Fitting a nanobody to a charged site on a Riesia pyrophosphokinase

This site asked a binder to handle charge and grease at once. Acidic and basic side chains lay among aromatic rings and aliphatic patches, and covering such a surface means taking water away from groups that then need other partners. The target was 2-amino-4-hydroxy-6-hydroxymethyldihydropteridine pyrophosphokinase from Riesia, an enzyme of folate synthesis, and the binder was a nanobody of 118 residues.

Target sequence: MKKLQIAYISVGSNLNNPIYQADRSIISMRNIPDTDLISVSSYYRTKPIGNSNQPDYLNAVVSIKTQLSPKVLLSYIQKIEFKQGRTRTKEKWTSRTLDLDILLYGNMMVKEKNLVIPHPELKNRYFLLYMIYKEDPNLIFPDGQSILDMMNKCQKVSFSVLKKNPL

Starting nanobody: QVQLVESGGGLVQAGGSLRLSCAASGSILTLRLMGWYRQAPGKERELVAAIYTVIGITYYADSVKGRFTISRDNAKNTVYLQMNSLKPEDTAVYYCAAIPSLGHERYWGQGTQVTVSS

Predicted structure:
């Protein structure tokens, strides 16, 4: 009998109507087999990281309960990302239309080529930590650190609400 | 940071083949997507082919479908572009690109020239 695990998925978009892209991705994630969507954070506007002249990003976090292994889960979310990126002009087929990434998967540590859990950039993304904190203030990382400890060590950045969600 | 090193470009007659390679190195462990863009003189850079590094799903521009094949070696974070049945219209600088997971920017190589003579 496969064990259910709680996973946190980041949602990012800064092209092609980001609210629409995020909404579509959530509908698609509800259809992932052996998986139930638990919650969707509000959508937040964040500034692009680094020196880029990109539009502001929509960022959100989705929590799911799944029987899928981390690699199989990643395959489903990358297929969603690919399909949504593919429906644009040739110039717009990029990951910036929709970015989906696994942030956490149960209490597991995974270190495979191009699949690392907890996501190695999570500790550097204050807004992702904040959204996870709002969903589970008592979350403990696999190394024993609390989500609040992680947030306090992270450089704070400004962000604002784009869309409030009921959950 | 990600550093991309391309190789395999050159001069080839129409109908010929070339194989480009691109190795990614650096401190980034979670590359999501790698691919190839090209830019002909006076034209905008266009996506040619891309591959998801974990699941291996591929994309090809219509102009290269059936002629070009992208593949990967995940052990080395290396992607290849096998270019068959080359046409003069394929003449361009070919740029490797990589997109890290949770990344906001594409990383670019310096490009490698492909010239197809008639």
């Amino acid at each position: 009998m496969k064990k259910l695990q709680i996973a946190y998925i980041s949602v990012g978009s800064n092209l092609n109507n980001p609210i629409y892209q995020a909404d579509r991705s959530i509908i698609s994630m509800r259809n992932i087999p052996d998986t139930d969507l638990i919650s969707v954070s509000s959508y937040y506007r964040t500034k692009p990281i680094g020196n880029s002249n990109q539009p502001d990003y929509l960022n959100a976090v989705v929590s799911i309960k799944t029987q899928l292994s981390p690699k199989v889960l990643l395959s489903y979310i990358q297929k969603i990302e690919f399909k949504q990126g593919r429906t644009r002009t040739k110039e717009k087929w990029t990951s910036r239309t929709l970015d989906l990434d696994i942030l956490l998967y149960g209490n597991m540590m995974v270190k495979e080529k191009n699949l690392v859990i907890p996501h190695p950039e999570l500790k550097n993304r204050y807004f992702l930590l904040y959204m996870i904190y709002k969903e589970d203030p008592n979350l403990i990382f696999p190394d024993g650190q609390s989500i609040l400890d992680m947030m306090n060590k992270c450089q704070k950045v400004s962000f604002s609400v784009l869309k409030k969600n009921p959950l | 940071q990600v550093q991309l090193v391309e190789s395999g470009g050159g001069l080839v007659q129409a109908g010929g083949s070339l194989r480009l390679s691109c190795a990614a190195s650096g401190s980034i462990l979670t590359l999501r997507l790698m691919g190839w863009y090209r830019q002909a003189p006076g034209k905008e850079r266009e996506l040619v082919a891309a591959i998801y590094t974990v699941i291996g799903i591929t994309y090809y521009a219509d102009s290269v479908k059936g002629r070009f094949t992208i593949s990967r070696d995940n052990a080395k974070n290396t992607v290849y572009l096998q270019m068959n049945s080359l046409k003069p219209e394929d003449t361009a600088v070919y740029y490797c690109a990589a997109i890290p997971s949770l990344g906001h920017e594409r990383y670019w190589g310096q490009g490698t020239q492909v010239t197809v003579s008639s």

All structures and effects on binding described here were computed, and none was measured. Numbering runs sequentially along each chain and follows no antibody scheme.

In the starting model, CDR1 faced the target's acidic E81, D99 and D101 and the loop around N114. CDR2 lay along the target helix running through L74 to F82, and CDR3 reached toward target H119 and E121. Each candidate was made from the current lead, initially this design.

The predicted change in binding for S101H, in CDR3, was a large decrease. The binder's serine had rested against target H119 and hydrogen-bonded to both it and D101. The candidate could not be placed reliably, so I could only infer that an imidazole ring was too large for a polar niche that suited a hydroxyl.

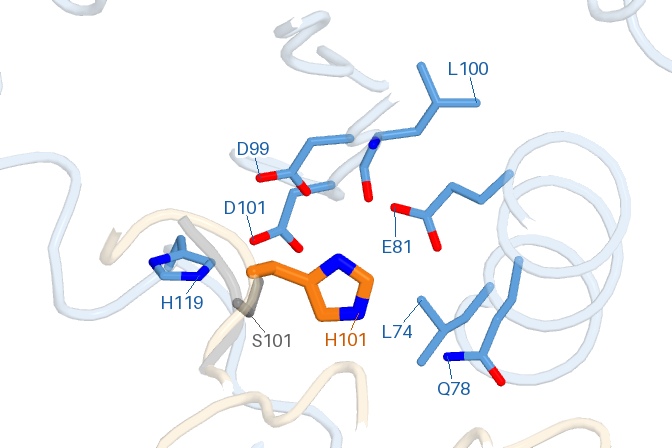
The S101H swap near target E81, D99, D101 and H119, with the old side chain gray, the new one orange and target residues blue. Each close-up shows one of several predicted models, with close polar atoms joined by dashes; the text goes by what most predictions agree on, which may be fewer bonds.

From what the model said, I55L together with Y59S likely diminished binding. In CDR2, I55 had lain against target S75, Q78 and K79, while Y59 had leaned on target W93. Serine would remove an aromatic surface and leucine would reshape the helix contact, but with no dependable pose, this pair alone could not show which mattered.

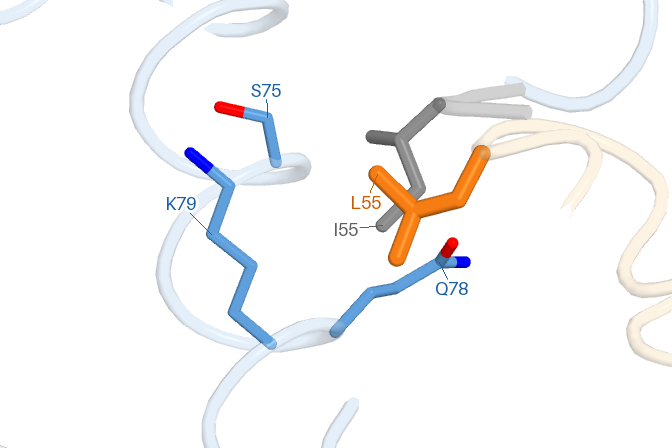
The I55L swap beside target S75, Q78 and K79.

If Y59R and L102K were made together, the prediction ran, binding would be severely compromised. In CDR3, L102 had nestled among target D101, H119, E121 and L128, its backbone hydrogen-bonded to D101 and R125. Both swaps put charge where an uncharged side chain had packed, perhaps at a cost in lost hydration, though no trustworthy structure emerged to check this.

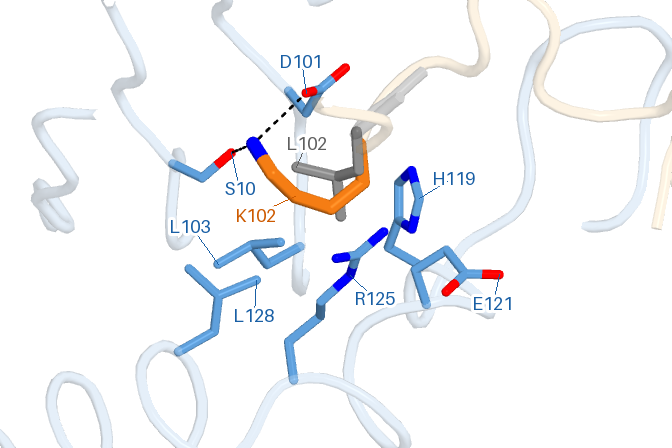
The L102K swap among target D101, H119, E121, R125 and L128.

With I55L alone, interaction with the target was predicted to be disfavoured, so this swap was harmful even without Y59S. The pose was again uncertain. Leucine has the same size as isoleucine but branches one carbon further out, which suggested that shape mattered against the target helix.

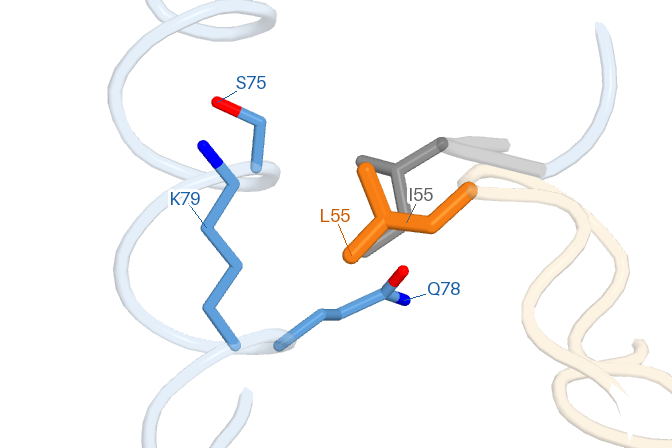
The I55L swap against the target helix at S75, Q78 and K79.

For L102F, the computed verdict was an impaired binder. Phenylalanine kept the position hydrophobic, but its broad, rigid ring may have fitted less well than leucine between target H119 and L128. The model offered no firm placement to confirm that.

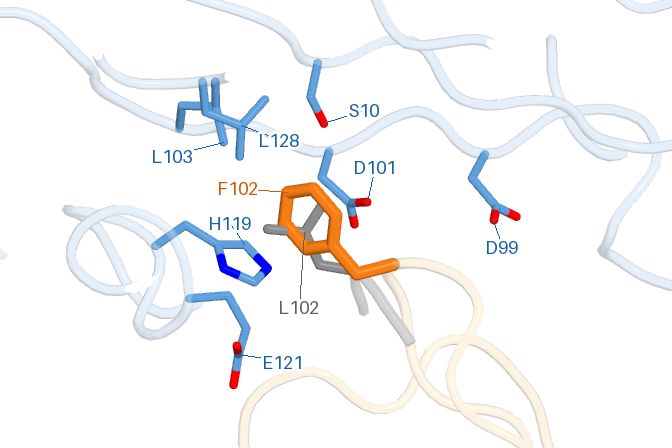
The L102F swap with target D101, L103, H119, E121 and L128.

In the I55H candidate, predicted recognition of the target was far poorer than in the current lead. Its contacts could not be read with confidence. A flat, polar ring was plausibly an awkward replacement for a compact branched side chain beside target S75, Q78 and K79.

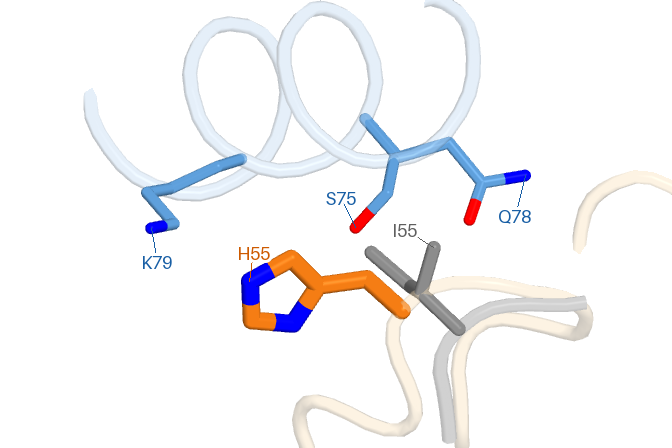
The I55H swap next to target S75, Q78 and K79.

Combining I55M with Y59E gave a large decrease in predicted binding. Methionine offered the helix a longer, unbranched chain, and glutamate replaced the ring beside target W93 with a negative charge. No settled pose resulted, and I could not divide the loss between them. The starting design remained the current lead.

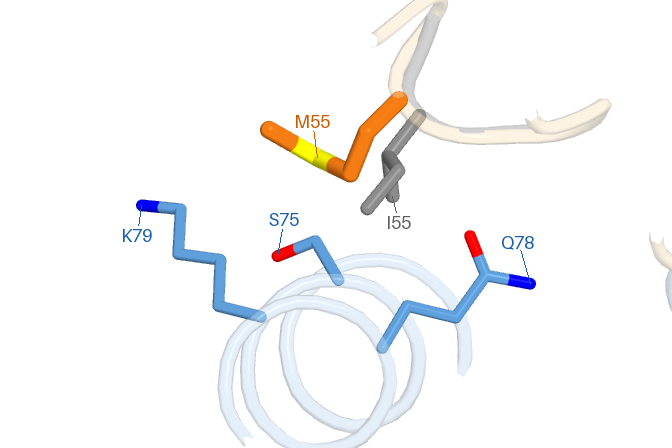
The I55M swap alongside target S75, Q78 and K79.

According to the model, L33K in CDR1 likely enhanced binding. Leucine had simply touched target W93, whereas lysine kept that contact and added a salt bridge to target E81. A hydrocarbon stem with a charged tip seemed well suited to a spot between an indole and a carboxylate. The neighbouring binder residue R32 gave up its bridges to target E81 and D99 and hydrogen-bonded to the backbone of N114. This candidate became the current lead.

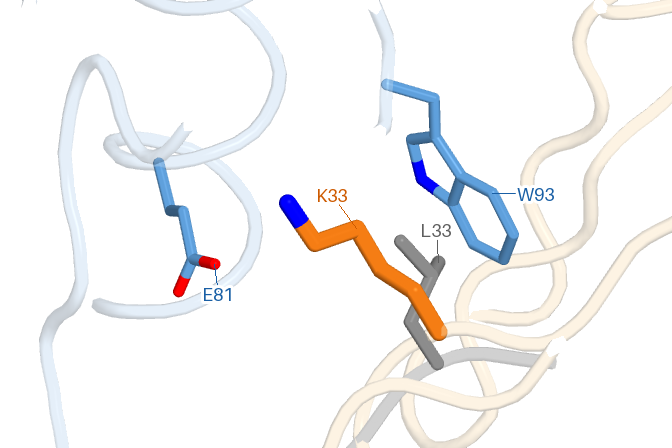
The L33K swap with target E81 and W93.

Were I55T and H104R both made, binding would probably be improved, by the model's account. Threonine, branched at the same carbon as isoleucine, stayed against target S75 and Q78, let go of K79 and added a side-chain hydrogen bond to Q78. In CDR3, H104 had lain on target P48, I49 and Y57. Arginine left that patch for a salt bridge with target E121, despite coming near the positive R125. Binder Y52 also gained a hydrogen bond to target E81. Either swap could have supplied the benefit, and both were carried forward with K33.

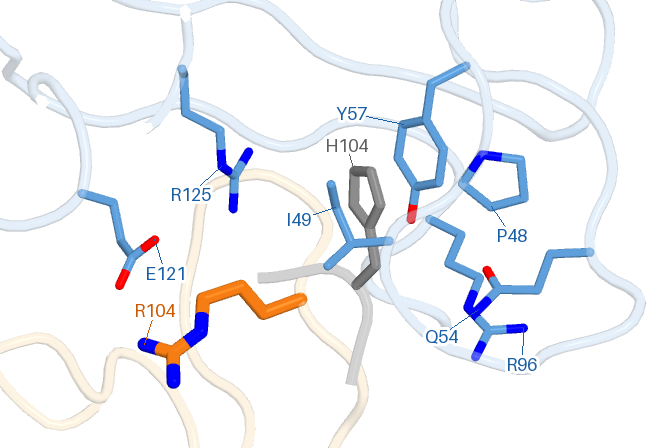
The H104R swap amid target P48, I49, Y57, E121 and R125.

With T30R and Y59F, the modelled interaction was disfavoured. In CDR1, T30 had touched target H119 and P120, and arginine kept those contacts while forming a salt bridge to D101. Phenylalanine, lacking the tyrosine hydroxyl, lost a hydrogen bond to the backbone of target E91 and moved from W93 to F82. Binder L29 also lost its hold on target L115 and V116. Those losses may have outweighed the new ion pairs, including the ones binder R32 regained, but neither swap was tested alone.

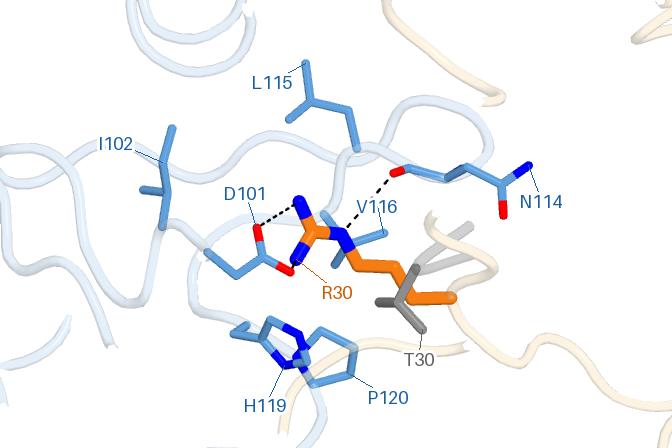
The T30R swap near target D101, N114, H119 and P120.

The model's verdict on R104Y was a weaker binder. Tyrosine lay against target I49, E121 and R125 and hydrogen-bonded to E121 and R125, removing the like-charge encounter but also the salt bridge. Hydrogen bonds from binder L29, T55 and E105 disappeared as well. I inferred that the charge, or the pose it supported, was worth more than the ring's packing.

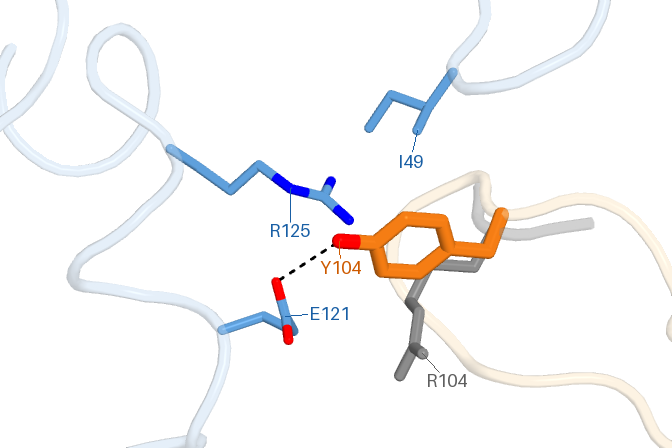
The R104Y swap with target I49, E121 and R125.

In the R32Y candidate, computed recognition fell far below that of the current lead. Arginine had paired with target D101 and hydrogen-bonded to the backbone of N114, while tyrosine only grazed these residues and Q78. A neutral ring apparently could not stand in for a cation in this acidic region.

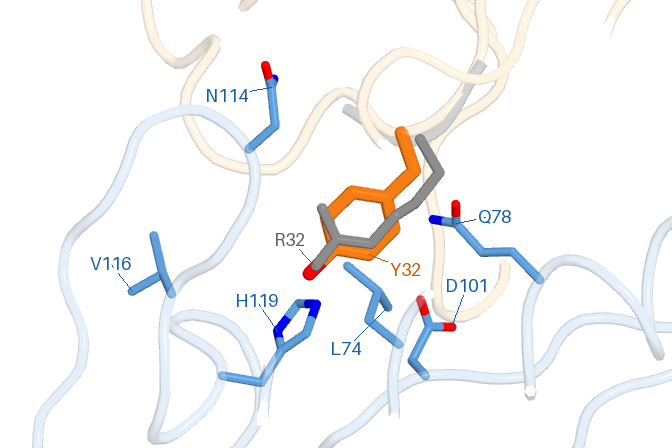
The R32Y swap beside target Q78, D101 and N114.

For R32K, the predicted change in binding was an increase. Where arginine had bridged only to target D101, lysine engaged E81, D99 and D101 and hydrogen-bonded to the backbone of L100. Its compact ammonium group probably sat among the carboxylates more easily than a wide guanidinium. Binder L29 lost its contacts with target L115 and V116, while binder T55 and I57 gained packing on the helix. K32 joined K33, T55 and R104 in the current lead.

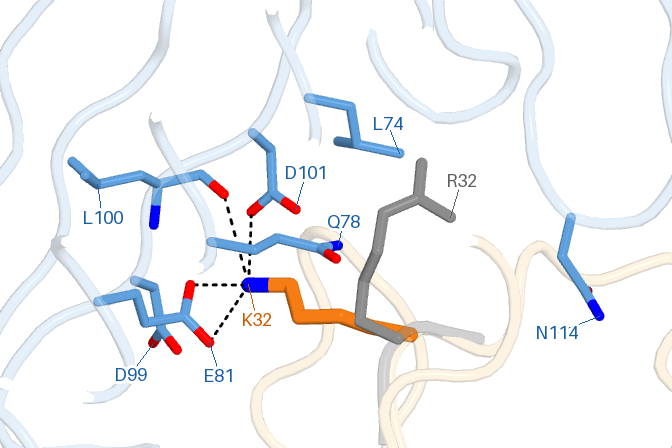
The R32K swap among target E81, D99, L100 and D101.

From the model's output, K32S likely diminished binding a great deal. Serine merely brushed target Q78, and the lysine's salt bridges were gone. Since a small neutral residue fared badly here, as a large one had, the likely requirement was a positive charge with enough reach.

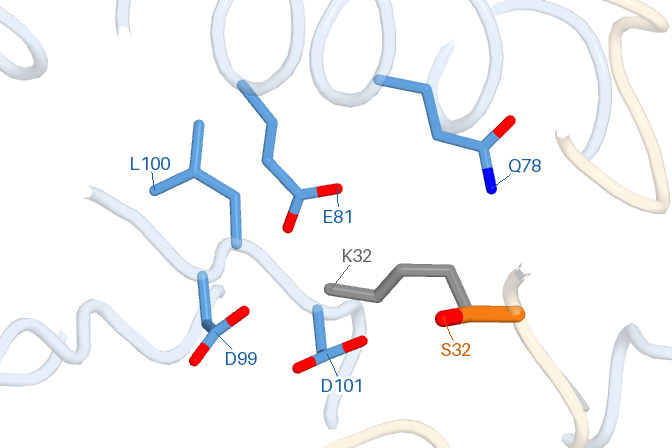
The K32S swap with target Q78, E81, D99 and D101.

If L31I were made in CDR1, predicted binding would be essentially untouched. Both residues hydrogen-bonded to target N114 through the binder's main chain, which probably explained why the side-chain isomer mattered so little. The current lead kept its leucine.

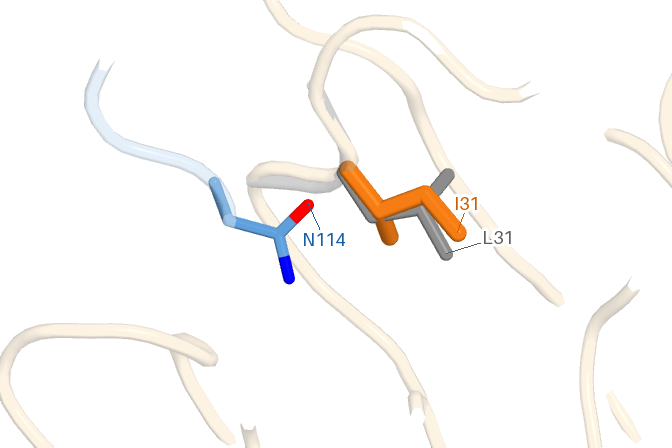
The L31I swap next to target N114.

With L102K alone, interaction was predicted to be strongly disfavoured. Leucine had been surrounded by target D101, L103, H119, E121 and L128, and the lysine candidate found no convincing pose. Despite the nearby acids, this recess seemed to call for nonpolar packing. The swap might also have accounted for the earlier loss alongside Y59R, although the background had changed since then.

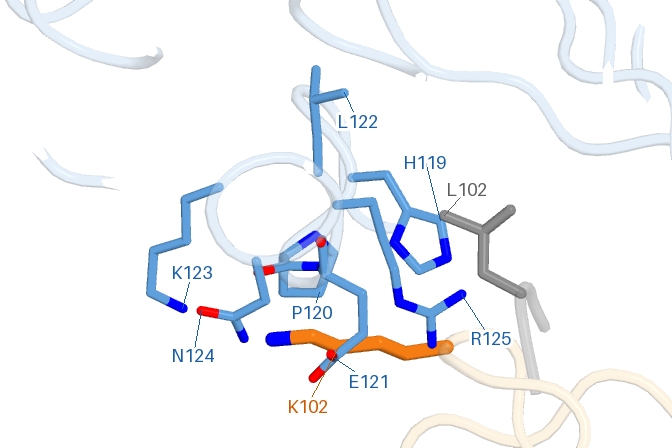
The L102K candidate laid onto the earlier design's pose, near target H119, E121 and R125.

For the reversion K33L, the computed verdict was a roughly equivalent binder. Leucine lost the bridge to target E81 and the packing on W93, and made no lasting contact of its own. The contacts alone did not explain this tolerance, though binder K32 now reached E81 and may have made K33 dispensable. The current lead retained K33.

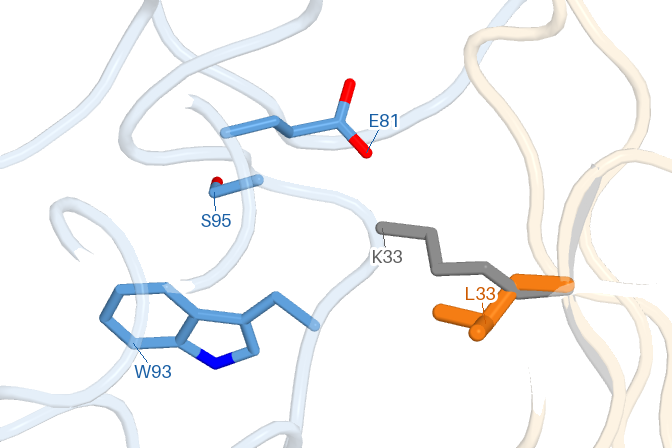
The K33L swap with target E81, W93 and S95.

In the candidate carrying T30W and Y59W, predicted recognition was about equal to that of the current lead. Binder position 30 exchanged contact with target N114 for H119, P120 and E121, while position 59 stayed on target F82. The larger rings were accommodated together without net benefit, and neither was kept.

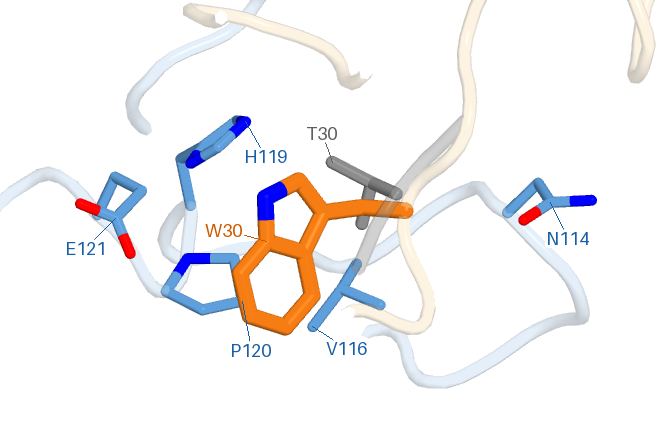
The T30W swap near target N114, H119, P120 and E121.

The best design overall carried R32K, L33K, I55T and H104R. It was predicted to bind far better than the start, and its interface was modelled with confidence.

Final nanobody: QVQLVESGGGLVQAGGSLRLSCAASGSILTLKKMGWYRQAPGKERELVAAIYTVTGITYYADSVKGRFTISRDNAKNTVYLQMNSLKPEDTAVYYCAAIPSLGRERYWGQGTQVTVSS

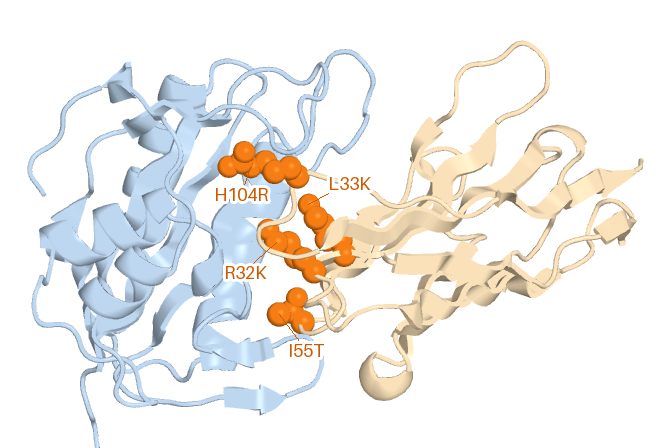
The whole final complex, with the target pale blue, the binder pale orange and the side chains that differ from the start as orange spheres.

What the predictions favoured most clearly was a long, positive side chain at binder position 32, preferably lysine, facing target E81, D99 and D101. Lysine at 33 helped while 32 was arginine, but appeared optional afterwards. In CDR3 they favoured a small hydroxyl at 101 against target H119, and leucine at 102 beside target L103 and L128.

Threonine at binder position 55 and arginine at 104 were favoured as a pair. Threonine offered a compact shape and a hydrogen bond to target Q78. Arginine outperformed tyrosine, but its partner was uncertain: in the final model it lay on target I49 and Y57 and hydrogen-bonded to N59, with no bridge to E121. Around these positions, binder Y52, I57 and Y59 covered target F82, binder L47 and A50 met target W93, and the binder's L31 backbone, N74 and N77 hydrogen-bonded to target N114.

The predictions argued against neutral residues at binder position 32, leucine or histidine at 55, histidine at 101, and lysine or phenylalanine at 102. Keeping an aromatic ring at 59 looked prudent, though that position was never changed alone. Positive charge was favoured where it could reach the target's acids without giving up close nonpolar packing, and a nearby acid was not by itself enough reason to add it.